Mutating an antibody Fv against the endoribonuclease HigB

The target was endoribonuclease HigB from Brevundimonas: MEIKSFKSKGLKALYKAEKGETVKDVPADLTKKLQAQLTLLQSASNIHQIVSMGMWKVHELKPKSSGKWSMWVTGNYRLTFWLDPDTNAISDVDLEDYH

The starting antibody Fv, with each chain numbered sequentially, was: VH: QVQLVQSGAEVKKPGASVKVSCKASGYTVPFQLDHWVRQAPGQGLEWMGYILPLLGITKYHQNFKDRVTMTRDTSISTAYMELSRLRSDDTAVYYCARRFVDANDPALKVYWGQGTTVTVSS VL: DIVMSQSPSSLSASVGDRVTITCKSSQSLLYDSFNINLLAWYQQKPGKSPKLLIYWASSRASGVPDRFSGSGSGTDFTLTISSLQPEDFATYYCQQTYGLPTFGQGTKLEIK

The predicted pose of the binder on its target:
Amino acid sequence: MEIKSFKSKGLKALYKAEKGETVKDVPADLTKKLQAQLTLLQSASNIHQIVSMGMWKVHELKPKSSGKWSMWVTGNYRLTFWLDPDTNAISDVDLEDYH
Amino acid sequence: QVQLVQSGAEVKKPGASVKVSCKASGYTVPFQLDHWVRQAPGQGLEWMGYILPLLGITKYHQNFKDRVTMTRDTSISTAYMELSRLRSDDTAVYYCARRFVDANDPALKVYWGQGTTVTVSS
Amino acid sequence: DIVMSQSPSSLSASVGDRVTITCKSSQSLLYDSFNINLLAWYQQKPGKSPKLLIYWASSRASGVPDRFSGSGSGTDFTLTISSLQPEDFATYYCQQTYGLPTFGQGTKLEIK
């Protein structure tokens, strides 16, 4: 899916970084998983391909049909994004801390 | 249309290791999970783990976590499962299964290899 | 692990019969985001690999005959074969993928 924008500057830098390269605004221990998640989002043609894998508790946030999606990174961290259902484009990719 | 061909039957002694291969033919898909499932004689299906070949990410069932390693070689479309410290109760048919959804078809697809019989006996 | 309990463990039936197999999970399999249940049904014949019949509790896989149907939600699920054919004598497994995948113990369907 095409990633149009990032809300997190750290994730934007990580998306452009080399495999395993850490960036200032992203926890170093999350780098590898977040890069894998961003690669998966980029490589998939639609969200159903990702959901069907049964990984990372991928789900649409409430209210239903809001267009905002969440992936579990760790117990406290979520990777979030907006999904355009007509184009499958992704926007405002963010790393949310639920502390 | 997808065929998964597994390596041949193996006879092992207790304490040995076995490495089963699973080669996909007919296409490559950027996202699929390669699952490994075993079935002891006369018993049900037991999930062992998966690998995401795109990224090399693995997840193992706790019963196998210390003894199983799942790898892949994307250049030859092949997944591998290695089980170490074999016991007699590891005697089973070992299956690979590829689980995915295509780009324009929301239907879930699951293709199975033919199975590999592993016999562990002294 | 999410425990999957199938009932019955075996049954005998005749060609043309309606057959019902049940599967109960130790927790809800409902995936709220898509309003789907992460429950599949597989068929396995002796010496053969399993074959996907039903996914997401009620969706038929490609090439699966209309006589196979799945129903249920949450923790209670049913596979129904509306008119049993000779080729349907097999073992049937439910599987959940809500958590780490687990299978039911199987239901052996035999000719009467």

None of these binders was made or tested, so every structure and every effect on binding is a prediction.

1. The mutant carrying heavy-chain L52S and F100L showed about the same predicted binding as the start, which remained the working design. Leu52 in CDR-H2 had rested against target Met53 and Met55, and the smaller, polar serine let go of both. Heavy-chain position 100 made no lasting contact with either side chain. The methionine contacts of Leu52 seemed dispensable in this setting.

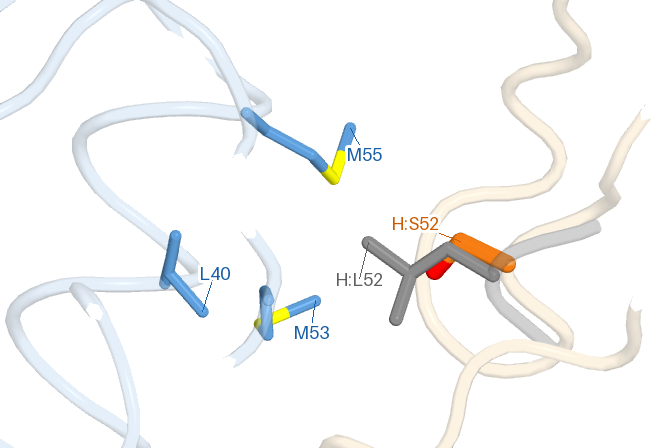
Heavy-chain L52S, with the old side chain in gray, the new one in orange, and target Leu40, Met53 and Met55 in blue. Dashes in these pictures mark polar contacts in a single prediction; the text follows the consensus of the predictions, so the two can differ.

2. The affinity of the light-chain F34Y mutant was estimated to be close to that of the working design, and the mutation was not kept. Phe34 in CDR-L1 had lain against target Ile47, His48, Val51 and Trp69. Tyrosine held only Val51 and Trp69, so this largely hydrophobic patch appeared to tolerate a hydroxyl without rewarding it.

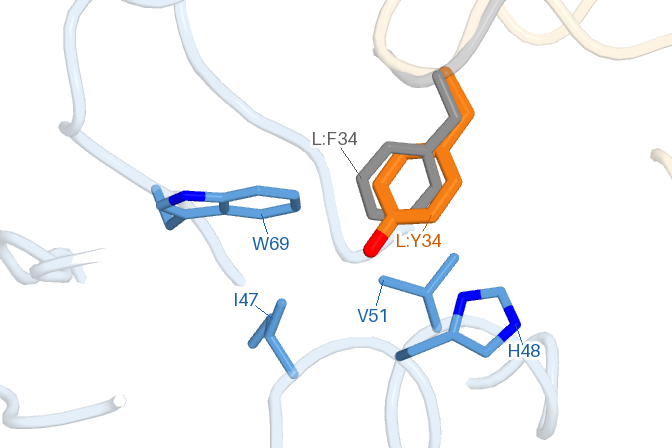
Light-chain F34Y beside target Ile47, His48, Val51 and Trp69.

3. The mutant with heavy-chain L54N and light-chain S33Q probably bound less strongly, according to the prediction, and was dropped. Leu54 had only grazed target Ser43, while Ser33 had hydrogen-bonded to the backbone of target Glu60. The mutant could not be placed reliably on the target, leaving no new contacts to explain the loss.

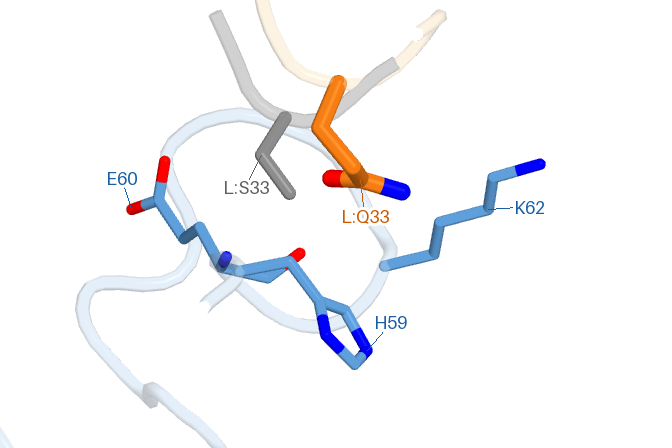
Light-chain S33Q with target His59, Glu60 and Lys62.

4. Heavy-chain I57L and light-chain Y31F together had little effect on predicted binding and were not carried forward. Leucine met target Trp56 just as isoleucine had. Without its hydroxyl, light-chain residue 31 lost its hydrogen bonds to the backbone of target Val58 and His59, but the ring stayed against Val51 and His59 and reached Trp69. Nearby, light-chain Asp32 gained contact with target Lys64, and light-chain Ser33 moved its hydrogen bond from the backbone of target Glu60 to the side chain. The retained ring packing may have been enough to hold the loop.

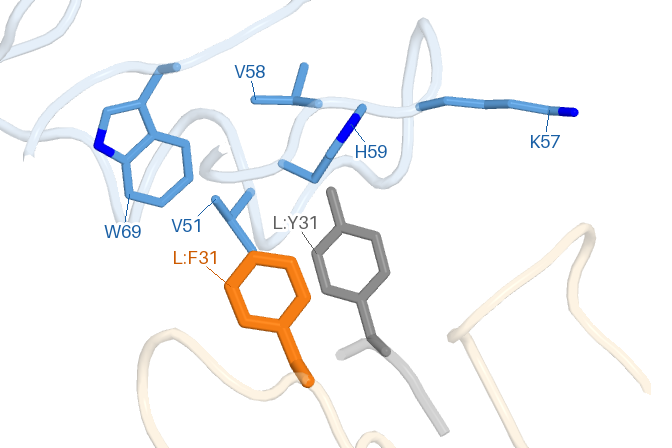
Light-chain Y31F among target Val51, Val58, His59 and Trp69.

5. Owing to heavy-chain Q32Y and light-chain F34L, the modelled complex strengthened greatly, and this mutant became the working design. Leu34 covered the same target residues as phenylalanine, namely Ile47, His48, Val51 and Trp69, while heavy-chain position 32 had no stable contact before or after. Heavy-chain Tyr50 gained a hydrogen bond to the backbone of target Met53, and the backbone of heavy-chain Asp102 gained one to target Asn46. Heavy-chain Val101 traded target Ser52 for His48, and light-chain Tyr31 lost some packing. A smaller leucine may have let the loops settle, or Tyr32 may have shaped CDR-H1, but neither mutation was tried alone.

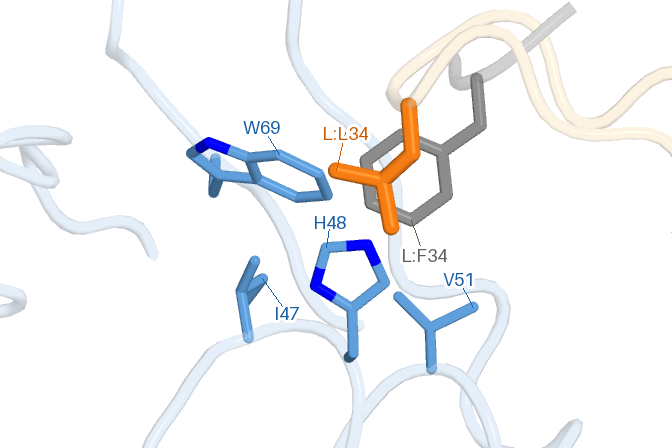
Light-chain F34L against target Ile47, His48, Val51 and Trp69.

6. With heavy-chain L54F and light-chain Y31D in place, the target was predicted to be engaged far worse than by the working design. Phe54 gained packing against target Thr39 and Ser43. Tyr31, however, had touched target Val51 and Trp69 and bonded to the Val58 backbone, whereas aspartate merely brushed Val51. The recently gained hydrogen bonds of heavy-chain Tyr50 and Asp102 also vanished. A short, charged side chain was plausibly a poor match for this hydrophobic surface, and the pair was discarded.

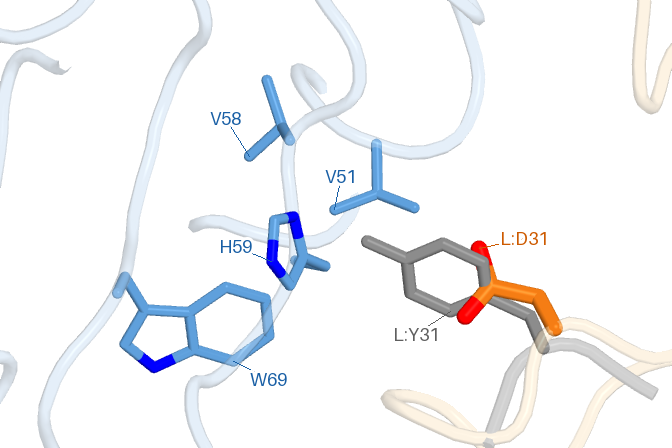
Light-chain Y31D with target Val51, Val58, His59 and Trp69.

7. The mutant combining heavy-chain L54I and light-chain S33A showed sharply reduced binding in the prediction and was set aside. Isoleucine, like leucine, only skimmed target Ser43. Alanine kept serine's packing against target Glu60 and Trp69 but had no hydroxyl to offer the Glu60 backbone. The salt bridge from light-chain Asp32 to target Lys64 went too, as did the heavy-chain Tyr50 and Asp102 hydrogen bonds. This suggested that Ser33 helped anchor its loop.

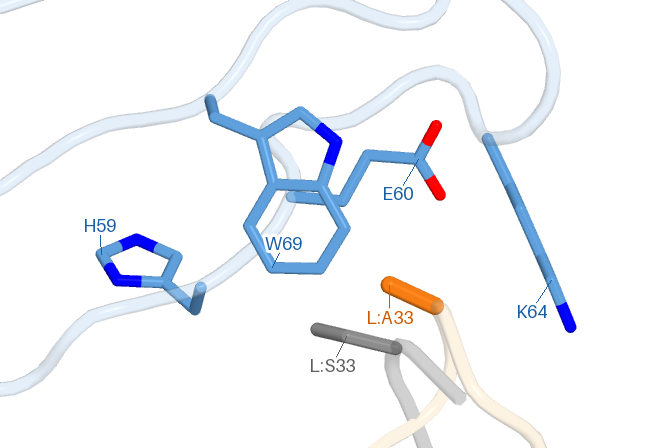
Light-chain S33A near target His59, Glu60, Lys64 and Trp69.

8. The affinity of the mutant with heavy-chain L54I and light-chain S33G was estimated to be far lower than that of the working design, which stayed in place. Glycine lost the bond to the target Glu60 backbone and made only glancing contact with His59 and Glu60. The heavy-chain Tyr50 and Asp102 bonds disappeared again. A missing hydroxyl and a looser loop would fit this result, although every Ser33 mutation came with a change at heavy-chain Leu54, which could share the blame.

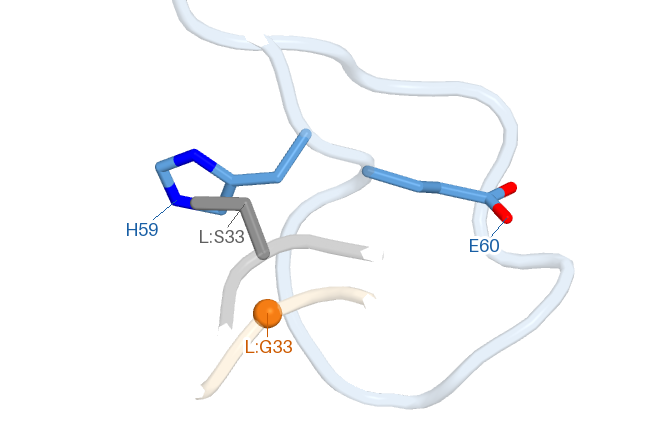
Light-chain S33G near target His59 and Glu60, with the old binder laid onto the new pose.

9. The mutant with heavy-chain A103I and light-chain Y31K probably bound much less strongly, as modelled, and was rejected. In CDR-H3, the backbone hydrogen bond from Ala103 to target Asn46 gave way to isoleucine packing against Ser45. Lys31 still reached target Val51 but lost Trp69 and the bond to the Val58 backbone. Both charges had now fared badly at a position where phenylalanine was tolerated, pointing to a need for the ring, though each had a partner mutation.

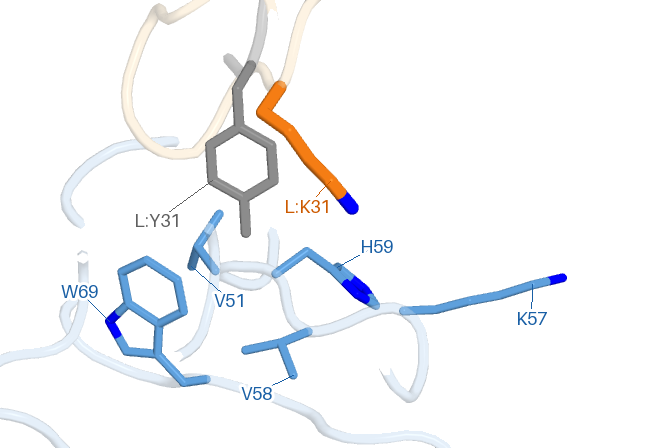
Light-chain Y31K among target Val51, Lys57, Val58, His59 and Trp69.

10. Heavy-chain F31S and R99H weakened predicted binding and were not kept. Phe31 in CDR-H1 had pressed against target Leu40, Gln49 and Met53, and Arg99 had hydrogen-bonded to the backbone of target Ser52. Neither shorter replacement held on to the target. The binder shifted, bringing heavy-chain Tyr32 onto target Leu40 and Met53 while heavy-chain Ile57 left target Met55 and Trp56. Either mutation could have caused the decline.

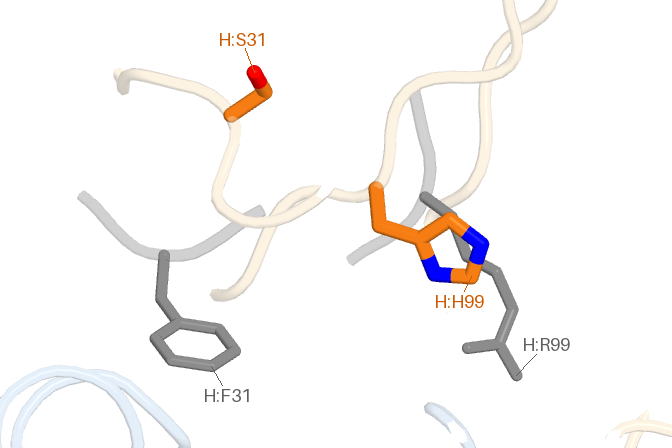
Heavy-chain F31S and R99H, with the old binder laid onto the new pose and no target residue close enough to draw.

11. Owing to heavy-chain A103Y, the computed complex weakened greatly, so alanine stayed. The backbone hydrogen bond to target Asn46 was lost, and the large ring only brushed Ser45, Asn46 and Gln49. Light-chain Asp32 also lost its salt bridge to target Lys64. Isoleucine had broken the same Asn46 bond, suggesting that a small side chain let the backbone approach this polar target loop.

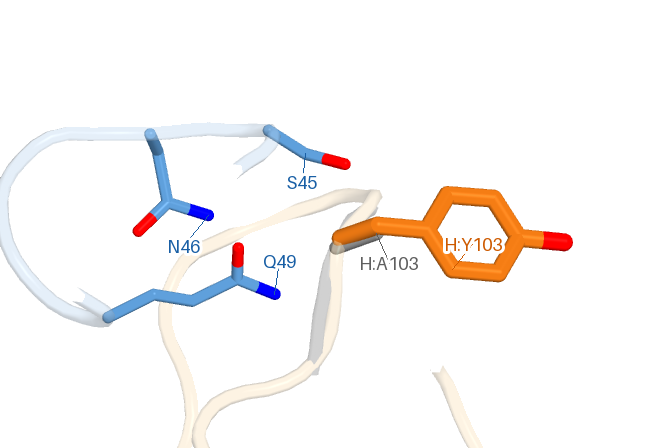
Heavy-chain A103Y beside target Ser45, Asn46 and Gln49.

12. With heavy-chain F31V in place, the target was predicted to be engaged far better, and this mutant became the working design. Where phenylalanine had met target Leu40, Gln49 and Met53, valine sat against Thr39 and Leu40 in a shifted pose. Heavy-chain Pro30, Leu33 and Leu52 picked up target Thr39, Met55 and Trp56, respectively, while heavy-chain Ile57 lost its packing and Tyr50 its hydrogen bond. A compact side chain that remained hydrophobic, unlike the earlier serine, may have seated the loop better on the target helix.

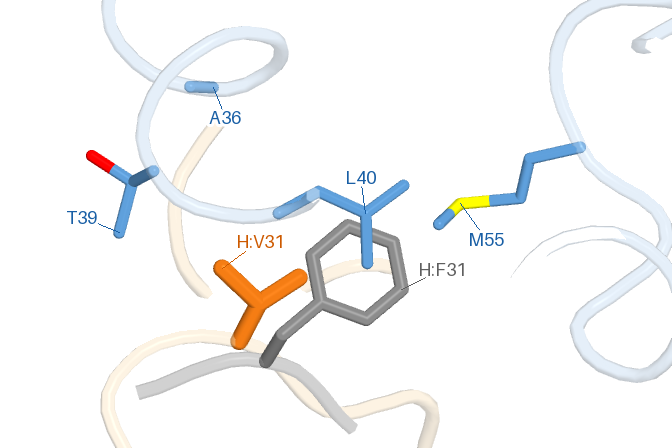
Heavy-chain F31V near target Ala36, Thr39, Leu40 and Met55, with the old binder laid onto the new pose.

13. The heavy-chain L33W mutant showed essentially unchanged predicted binding, and leucine was retained. Leu33 had touched target Met53 and Met55, whereas tryptophan spread over Gln49, Ser52 and Met53. The binder moved again, taking heavy-chain Val31 from target Thr39 to Ser43 and Ala44. The extra bulk apparently exchanged one set of contacts for another of similar value.

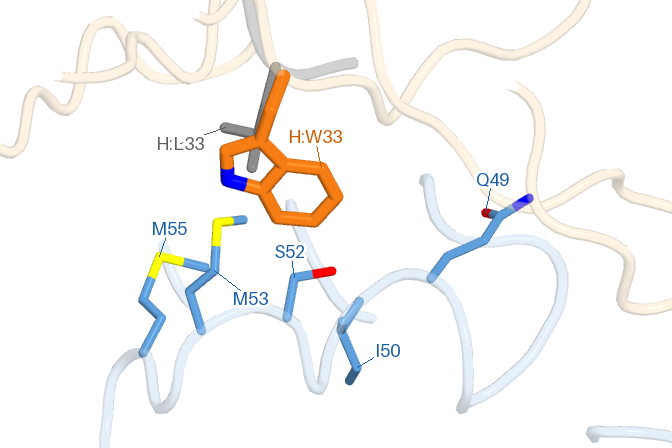
Heavy-chain L33W near target Gln49, Ser52, Met53 and Met55, with the old binder laid onto the new pose.

14. The affinity of the heavy-chain V101W mutant was estimated to be far below that of the working design, so it was dropped. By this stage Val101 in CDR-H3 was nestled among target Leu40, Ser43, Ala44, Gln49 and Met53. Tryptophan lay against Gln49, Ser52 and Met53 and bonded to the Gln49 backbone, but neighboring heavy-chain Asp102 lost its backbone hydrogen bonds to target Ser45 and Gln49. The indole was probably too large for valine's niche, and a restored bond from heavy-chain Arg99 to target Ser52 did not compensate.

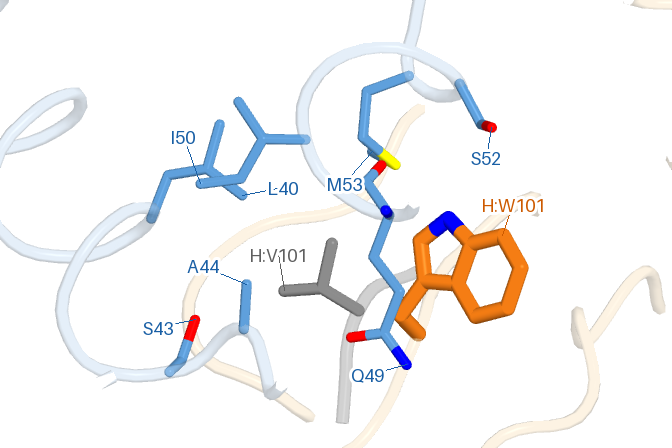
Heavy-chain V101W among target Leu40, Ser43, Ala44, Gln49, Ser52 and Met53.

15. Heavy-chain P30S and L52I had no clear effect on predicted binding and were left behind. Pro30 had leaned on target Thr39, while serine scarcely reached Ser43. At position 52, isoleucine kept target Met55 and swapped Trp56 for Met53. As the pose shifted, heavy-chain Val31 left target Thr39 for Ser43, Ala44 and Gln49, and the gains and losses seemed to cancel.

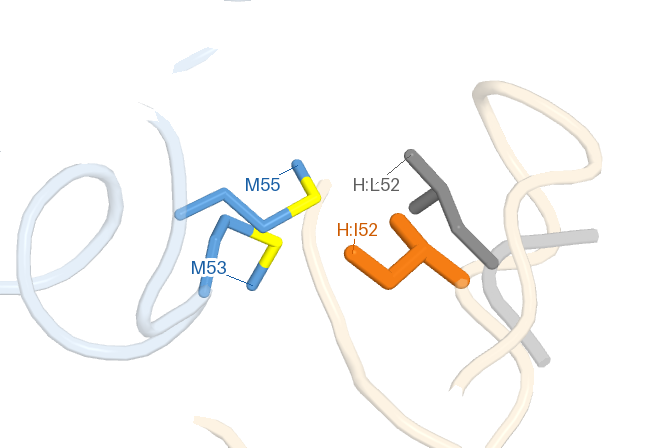
Heavy-chain L52I near target Met53 and Met55, with the old binder laid onto the new pose.

16. Owing to heavy-chain Y50N and D105G, the modelled complex strengthened, and the mutant became the working design. Tyr50 had by now only grazed target Gly54 and Met55, and asparagine made no lasting contact. Asp105 had made backbone hydrogen bonds to target Ser45 and Gln49, whereas glycine just brushed Asn46. These local losses did not explain the gain. Less bulk or a more flexible CDR-H3 may have helped the binder resettle, with heavy-chain Val31 meeting target Ser43, Ala44 and Gln49, but a similar move had brought no benefit in the previous mutant.

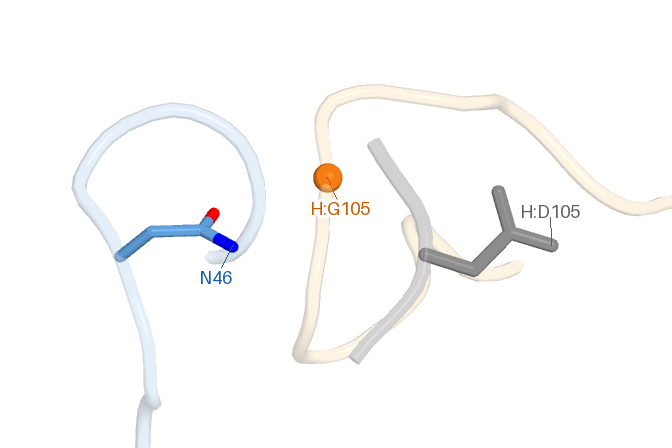
Heavy-chain D105G near target Asn46, with the old binder laid onto the new pose.

17. With heavy-chain L33Y and light-chain I36S in place, the target was predicted to be engaged far worse than by the working design, and neither was kept. Tyrosine touched target Met53 as leucine had, while serine gave up Ile36's faint contact with target His48. Heavy-chain Lys59 replaced Leu52 against target Met55, and light-chain Asp32 lost its salt bridge to target Lys64. Since tryptophan had earlier been tolerated at heavy-chain position 33, size alone was an unconvincing cause. Ile36 may have supported CDR-L1, but the contacts did not settle the matter.

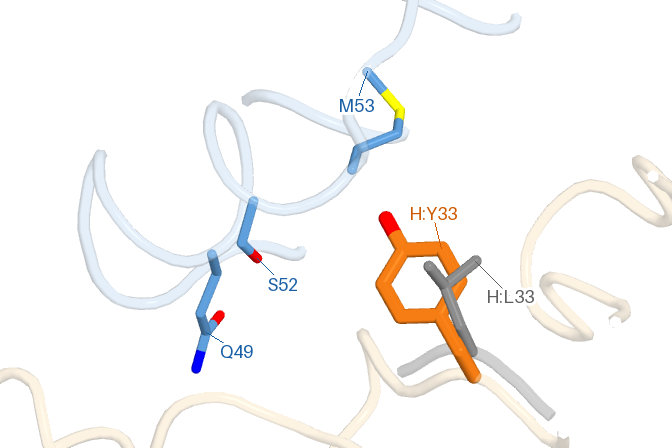
Heavy-chain L33Y beside target Gln49, Ser52 and Met53.

The best design overall was mutant 16, which was predicted to bind far better than the start and had a confidently modelled interface. It carried heavy-chain F31V, Q32Y, Y50N and D105G, along with light-chain F34L: VH: QVQLVQSGAEVKKPGASVKVSCKASGYTVPVYLDHWVRQAPGQGLEWMGNILPLLGITKYHQNFKDRVTMTRDTSISTAYMELSRLRSDDTAVYYCARRFVDANGPALKVYWGQGTTVTVSS VL: DIVMSQSPSSLSASVGDRVTITCKSSQSLLYDSLNINLLAWYQQKPGKSPKLLIYWASSRASGVPDRFSGSGSGTDFTLTISSLQPEDFATYYCQQTYGLPTFGQGTKLEIK

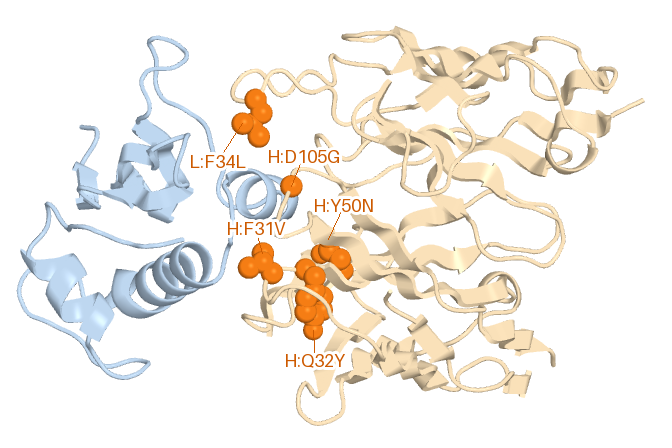
The whole final complex, with the target in pale blue, the binder in pale orange, and the side chains that differ from the start as orange spheres.

Against HigB, the predictions favored modestly sized hydrophobic side chains on the target's helices and adjoining loops. Heavy-chain Val31, the only improvement traced to a single mutation, ended up against target Leu40, Ser43, Ala44, Gln49 and Met53. Light-chain Leu34 covered target His48, Val51 and Trp69. Heavy-chain Leu54 and Leu55 lay along the helix around target Thr39, while heavy-chain Leu33, Leu52 and Ile57 covered the patch formed by target Met53, Met55 and Trp56 and tolerated some substitution.

Around that packing, the favored design made hydrogen bonds that mostly involved backbone atoms. Heavy-chain Lys59 and Arg99 reached the target backbone at Gly54 and Ser52, and the backbone of heavy-chain Val101 and Asp102 met target Gln49 and Asn46. In the light chain, the predictions favored an aromatic ring at position 31 against target Val51, a serine at 33 bonding to target Glu60, and an intact salt bridge from Asp32 to target Lys64.

The clearest things to avoid were large aromatic side chains at heavy-chain positions 101 and 103. With less certainty, because the mutations came in pairs, the predictions also disfavored a charge at light-chain position 31, replacing light-chain Ser33 along with heavy-chain Leu54, combining heavy-chain F31S with R99H, and combining heavy-chain L33Y with light-chain I36S.